# Fitting a helical minibinder to a halobacterial DUF7344 protein

The surface this binder covers is mostly helical, with exposed hydrophobic side chains, small residues and acidic groups along its edges. It belongs to a DUF7344 domain-containing protein from Halobacteria, and the 75-residue minibinder lays two helices across it.

Target sequence: MTEGDPNKTTDEPTEAKDTVGDPDGAPDPILELDEVFVALGHPRRRYLLYALVNGSTEAPLSDLAADIAAWELDKPASEVTAAEQRDVHISLYHSHVPRLASLGIVDYHEAENVIVRAVNTAQVRAVLEGAGAELDSRQESHARDTR

Starting binder: SSRPERLRRRIRRLRRLFRIAMRDYERKLEEAKGGSGRRRRRLLRKMEEVRESYENIVAPLLEQLAEAEAAAAAQ

Modelled complex:
């Protein structure tokens, strides 16, 4: 009689599953509000999302890096050095894009080197449009105008 | 509406959403009472990350609000 011995075979605590699983049977990956804040908690991630939701459905990673560098340094994209662009590119490729991809907000197509919208983009877009048009008007205007 | 009013409304909306997220964490912490300290510590770390993210979002809006209020006063 071993009714009370579940801790060895049945309990596989996968934290990702604990935080993502939704017993309501919601139709799909739906971001919790805290995940939305984390996704939007970095200016480079906000810029990337503004560019993706207000402009093209695809955004080349290298173009985003140049545009973000120009915005951060308050200078024309033609004056952005290769080193300045590379610094942003590294952060996007190794940190920001993986973070957004893990949340289903973007997909990265490495062969084409482009970022595209994904299943949770619409939810983040709703927050950006409610707060985004007024969240950082200078950042949003720059991202829109540099297409 | 004026730019300061739009910024104030946005900041209030973000603060409300942030409070909703924090209440959800508080509920989860209450449910974790009597359990392992590992889950409680993980929840606290996540709360701190969300708080920092909220501050990073709101800080530039507060700067813009101060600028907009100064510009409106100069009119």
């Amino acid at each position: 009689m071993t009714e009370g011995d579940p801790n060895k075979t049945t309990d596989e605590p996968t934290e990702a599953k604990d935080t993502v699983g939704d017993p309501d049977g919601a139709p799909d990956p739906i971001l919790e509000l805290d995940e939305v804040f984390v996704a939007l908690g970095h200016p480079r991630r906000r810029y990337l999302l503004y560019a993706l939701v207000n402009g093209s459905t695809e955004a080349p990673l290298s173009d985003l890096a140049a545009d973000i560098a120009a915005w951060e340094l308050d200078k024309p994209a033609s004056e952005v050095t290769a080193a300045e662009q590379r610094d942003v590119h590294i952060s996007l490729y190794h940190s920001h894009v993986p973070r957004l991809a893990s949340l289903g907000i973007v997909d990265y197509h490495e062969a084409e080197n482009v970022i595209v919208r994904a299943v949770n983009t619409a939810q983040v877009r709703a927050v950006l449009e409610g707060a985004g048009a007024e969240l950082d008007s200078r950042q949003e205007s720059h991202a829109r105008d540099t297409r | 509406s004026s730019r300061p009013e739009r910024l104030r409304r946005r900041i209030r909306r973000l603060r409300r959403l942030f409070r909703i997220a924090m209440r959800d964490y508080e509920r989860k912490l209450e449910e974790a009472k009597g359990g392992s300290g590992r889950r409680r510590r993980r929840l606290l770390r996540k709360m701190e990350e969300v708080r920092e993210s909220y501050e990073n979002i709101v800080a530039p809006l507060l700067e813009q609000l101060a600028e907009a209020e100064a510009a409106a006063a100069a009119q």

The structures and effects described here come from prediction rather than measurement, and real binding may differ. Every replacement is in the binder, and each mutant is compared with the working design, the best one so far.

## The edges and middle of the interface

What does R10A do in the binder's first helix?

Result: Predicted affinity increases. Arg10 forms a salt bridge with target Glu134 and hydrogen bonds to the backbone there and at Ala131, whereas Ala10 just grazes Ala131. Binder Arg13 also loses its hydrogen bond to target Gly130. These losses do not explain the gain, though a small, helix-favoring residue may fit more easily. R10A enters the working design.

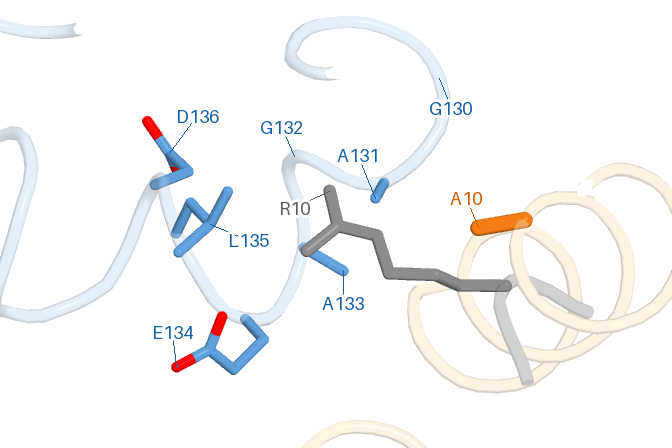
R10A near target Ala131 and Glu134, with the old side chain gray, the new one orange and target residues blue. Only one of the repeated predictions is pictured each time, with dashes for its possible hydrogen bonds; the text counts only contacts that most of the models share.

How does Q64K, in the second helix, fare?

Result: It is predicted to be harmful. Gln64 only brushes target Glu134, while Lys64 rests against Leu135. Lysine might seem suited to an acidic neighborhood, but no salt bridge appears, and the reason for the decline is unclear.

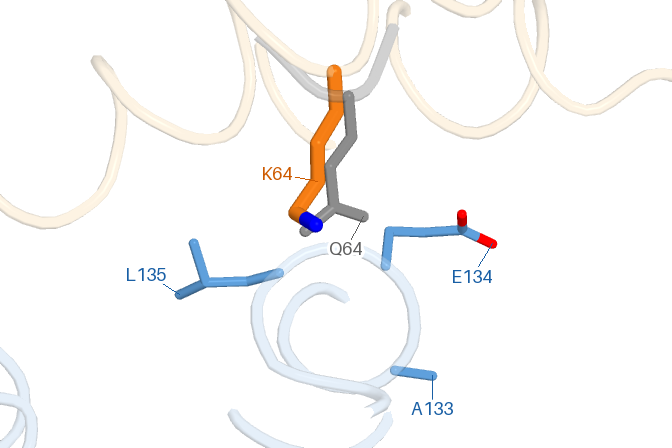
Q64K beside target Glu134 and Leu135.

What happens with V50G, in the same helix?

Result: Predicted affinity decreases sharply. Val50 sits against target Asp34 and Phe37, and the mutant has no reliable placement. Glycine removes that packing and makes helices more flexible, either of which could matter in this setting.

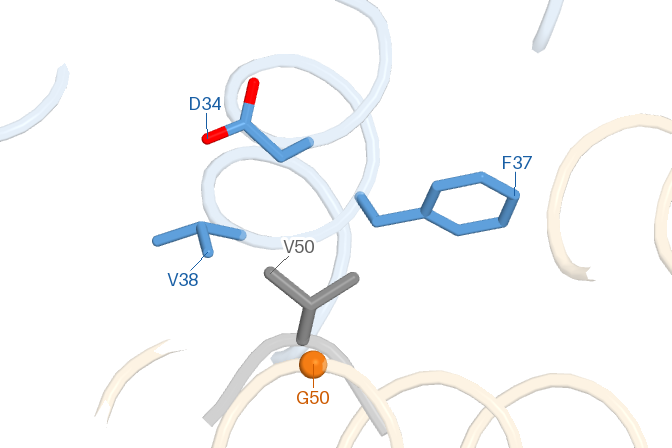
V50G overlaid on the earlier pose, with target Asp34, Phe37 and Val38.

What about L7N and E49Y, one in each helix?

Result: The pair is predicted to be very damaging. Leu7 lightly touches target Glu134, while Glu49 lies against Val38 and pairs with Arg99. Tyrosine cannot keep that salt bridge, but with no dependable pose, neither replacement can be singled out.

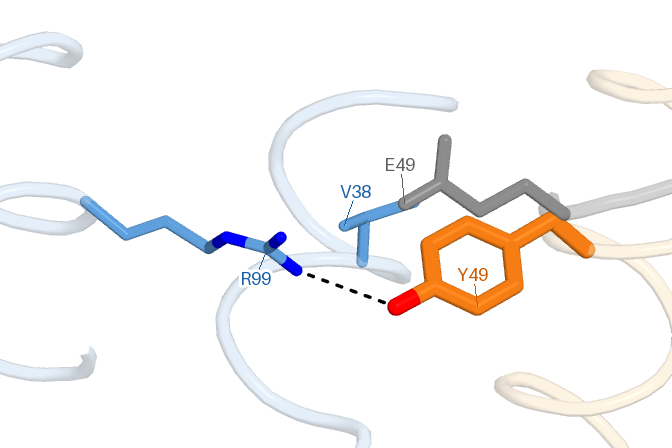
E49Y with target Val38 and Arg99.

And E49F combined with Q64I?

Result: This mutant is predicted to weaken binding greatly. The binder shifts, and Phe49 meets target Glu12, Pro13 and Val38, giving up the salt bridge to Arg99. Ile64 skims Glu134 and Leu135, and binder Leu14 reaches Phe37. Both aromatics tried at 49 remove a charge pair, a possible shared cost, though neither is tested alone.

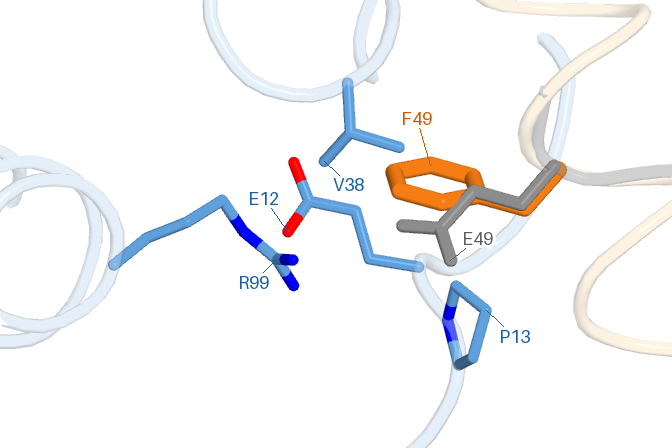
E49F with target Glu12, Pro13, Val38 and Arg99, the old binder overlaid on the new pose.

## Across from target Gly130 and Ala131

How do A10I and Q64R work together?

Result: They are predicted to be harmful. Ile10 presses on target Ala131 and Glu134 more fully than alanine does, Arg64 brushes Glu134 and Leu135, and binder Pro60 gains contact with Leu135. The extra packing brings no overall benefit, perhaps because position 10 prefers a small residue.

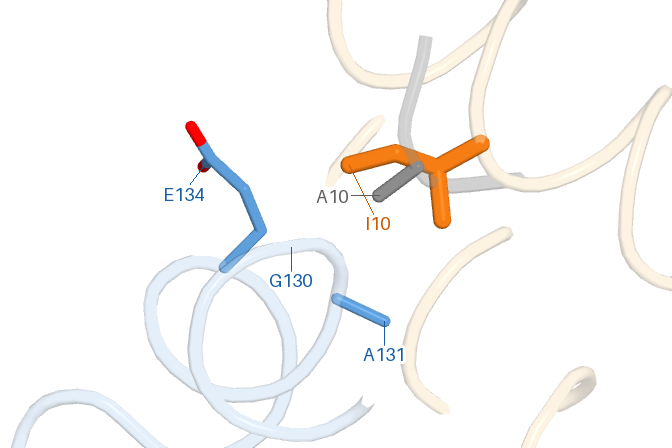
A10I facing target Gly130, Ala131 and Glu134.

What comes of R13F, E63R and E67A?

Result: Predicted affinity decreases. Arg13 hardly reaches target Gly130, while Phe13 covers Gly130 and Ala131, small residues that leave room for a ring. Positions 63 and 67 have no lasting target contact before or after, so the contacts leave the loss unexplained.

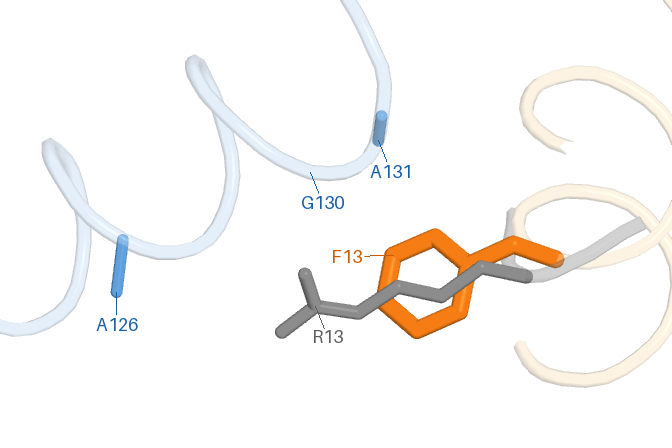
R13F near target Ala126, Gly130 and Ala131.

## Around target Asp34 and Phe37

What is the effect of S53W in the second helix?

Result: It is predicted to be highly damaging. Ser53 lies against target Phe37, and with tryptophan the binder finds no trustworthy pose. The gap is probably too narrow for such a large ring system.

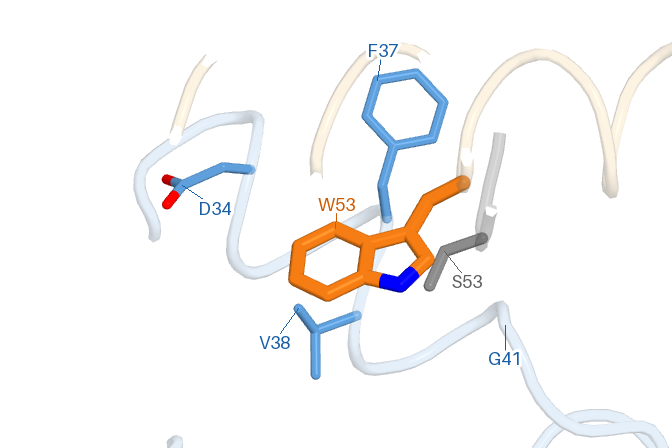
S53W among target Asp34, Phe37, Val38 and Gly41.

How does the first helix take F18L and Y25R?

Result: A steep drop in affinity is predicted. Leu18 still contacts target Phe37, as Phe18 does. Arg25 trades tyrosine's hydrogen bond and packing at Asp34 for a salt bridge. That charge pair may not repay the lost packing, or the smaller residue at 18 may be responsible.

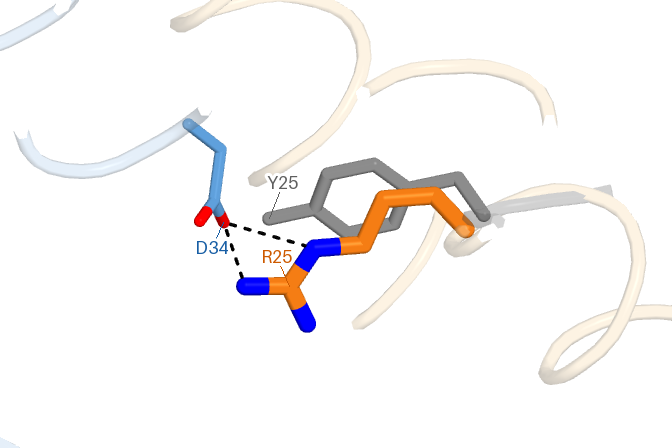
Y25R beside target Asp34, the old binder overlaid on the new pose.

What if R13F, Y25L and V50G come together?

Result: The combination is predicted to strengthen binding. Phe13 again covers target Gly130 and Ala131, Leu25 keeps the packing on Asp34 without the hydrogen bond, and Gly50 only grazes Phe37 and Val38. Binder Leu17 gains target Val127 and binder Ala21 gains Asp34, although binder Asp24 comes near the like-charged target Glu32.

R13F and V50G each appeared in a poorer mutant, so context matters. Shrinking positions 25 and 50 together may let the helices settle closer. All three replacements join the working design.

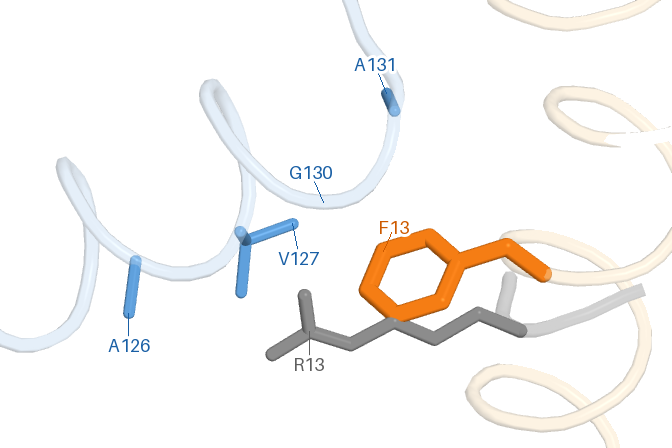
R13F with target Val127, Gly130 and Ala131.

Where do L17G, F18W and K28G lead?

Result: They are predicted to weaken binding severely, and no convincing pose remains. In the working design, Leu17 spans target Leu33, Phe37 and Val127, Phe18 leans on Phe37, and Lys28 pairs with Glu32. Lost packing, a bulkier ring, a lost charge and a floppier helix could all contribute.

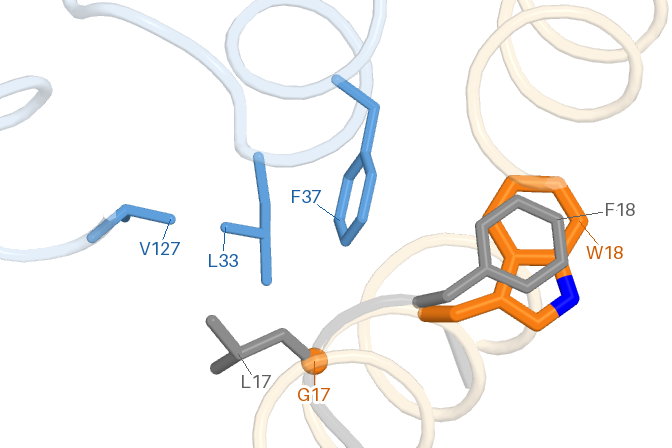
L17G and F18W overlaid on the earlier pose, with target Leu33, Phe37 and Val127.

## The binder's loop and flanking helices

Does G35R, in the loop, make a difference?

Result: It is predicted to be harmless, with essentially no change. Neither glycine nor arginine makes steady contact with the target, which probably explains the tolerance. The working design keeps Gly35.

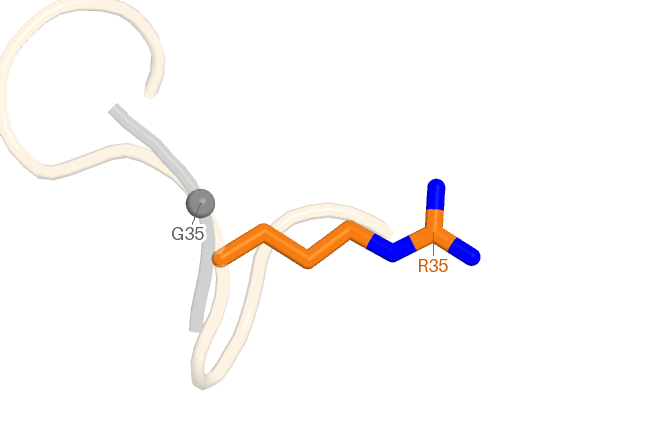
G35R, with no target residue close enough to draw.

What follows from A21I, L25K and K46Y?

Result: Predicted affinity falls a long way, and the binder's placement becomes uncertain. Ala21 nestles against target Leu33 and Asp34, Leu25 rests on Asp34, and Lys46 forms salt bridges with Asp34 and Glu35. Isoleucine may crowd a close fit, lysine makes position 25 polar, and tyrosine gives up the charge at 46.

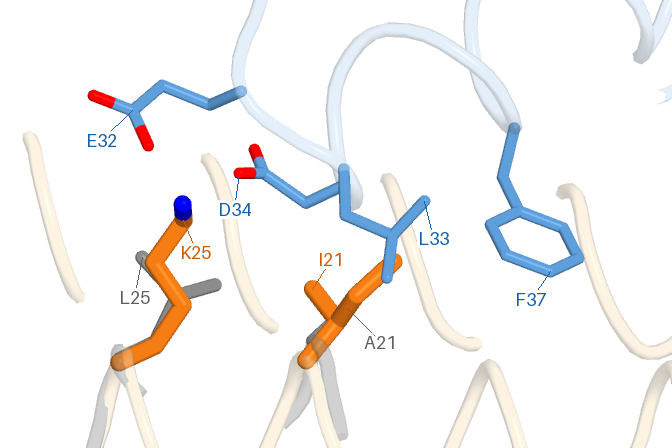
A21I and L25K overlaid on the earlier pose, with target Glu32, Leu33, Asp34 and Phe37.

How about A10L, F13Q and A21V, all in the first helix?

Result: This set is predicted to be strongly damaging, leaving no credible pose. It enlarges the alanines facing target Ala131 and Leu33 and removes the ring over Gly130. Crowding would fit the other enlargements at 10 and 21, but the individual effects cannot be separated.

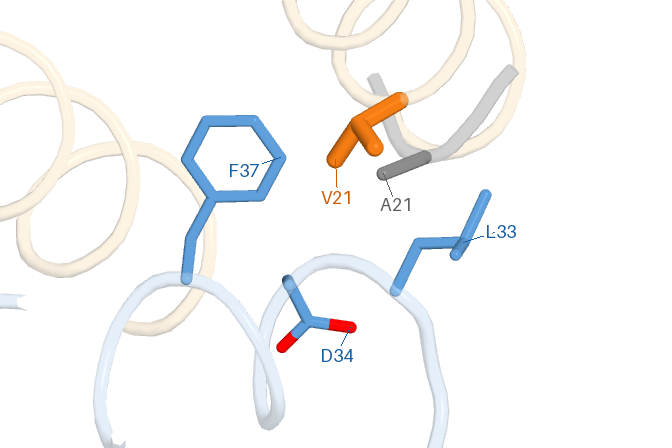
A21V near target Leu33, Asp34 and Phe37.

## Toward target Glu134 and Gly41

What do R3A, L7D and S53T bring?

Result: Much weaker binding is predicted, in a different pose. Arg3 and Leu7 both lie on target Glu134, Arg3 with a salt bridge, while Ala3 and Asp7 make no steady contact. Aspartate may be repelled by that glutamate. Thr53 still touches Phe37, but adds a branch where space seems scarce.

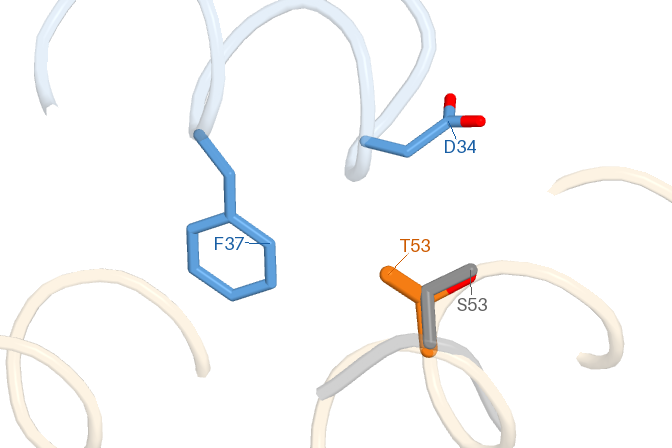
S53T with target Asp34 and Phe37, the old binder overlaid on the new pose.

How does S53G fare alongside Q64K?

Result: The pair is predicted to be advantageous. Gly53 sits lightly against target Phe37 and Gly41, where serine packed on Phe37. Lys64 exchanges glutamine's glancing contact with Glu134 for a hydrogen bond to the Leu135 backbone. Binder Asn56 now packs on target Gly41, and binder Lys46 adds a salt bridge to Glu32.

Since Q64K was unfavorable alone in an earlier design, its value may depend on glycine allowing a closer approach. Both replacements are kept.

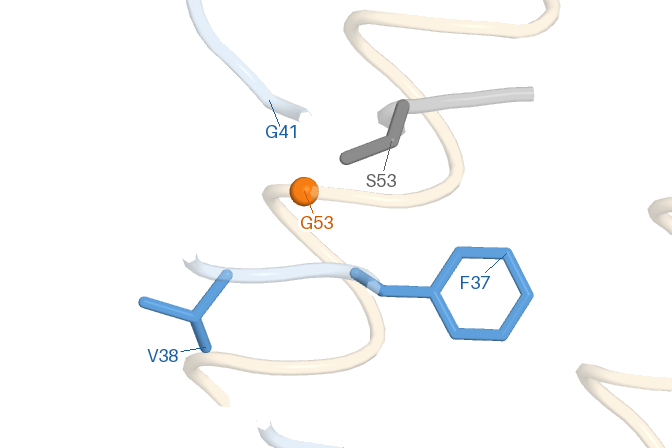
S53G beside target Phe37, Val38 and Gly41.

## What this surface wants

The best design overall carries R10A, R13F, Y25L, V50G, S53G and Q64K. It has a confidently modelled interface and is predicted to bind far better than the starting binder.

Final binder: SSRPERLRRAIRFLRRLFRIAMRDLERKLEEAKGGSGRRRRRLLRKMEEGREGYENIVAPLLEKLAEAEAAAAAQ

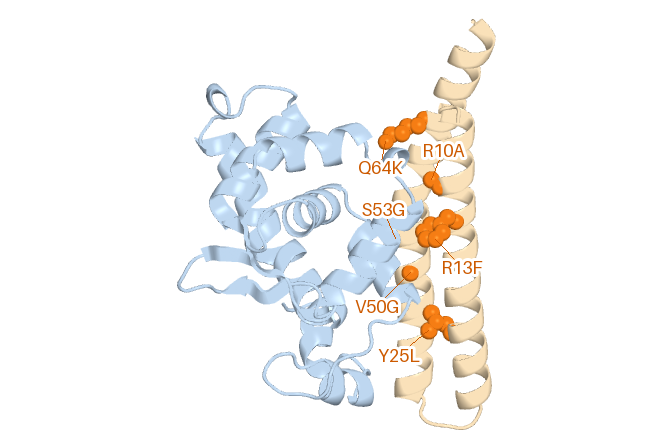
The final complex, with the target pale blue, the binder pale orange and side chains changed from the start as orange spheres.

The predictions favor a hydrophobic center, with binder Leu17, Phe18, Tyr54 and Ile57 around target Phe37, Ile20 on Leu33 and Leu61 on Leu135. In the best combination, Phe13 covers target Gly130 and Ala131, and Leu25 rests on Asp34.

Small residues appear to suit the close approaches: alanine at binder positions 10 and 21, and glycine at 50 and 53, each glycine only with its accompanying replacements. At the rim, positive charge complements the target's acids. Binder Arg3 and Arg6 meet Glu134, Lys28 and Lys46 serve the patch of Glu32, Asp34 and Glu35, and Arg38 reaches Glu15. Binder Asn56 and Lys64 anchor to target backbone.

The predictions argue against bulk at 10, 21 and 53, aromatics at 49, positive charge at 25, and stripping away the central packing or rim charges. Most of these warnings come from combined replacements, so they are tentative for any single position.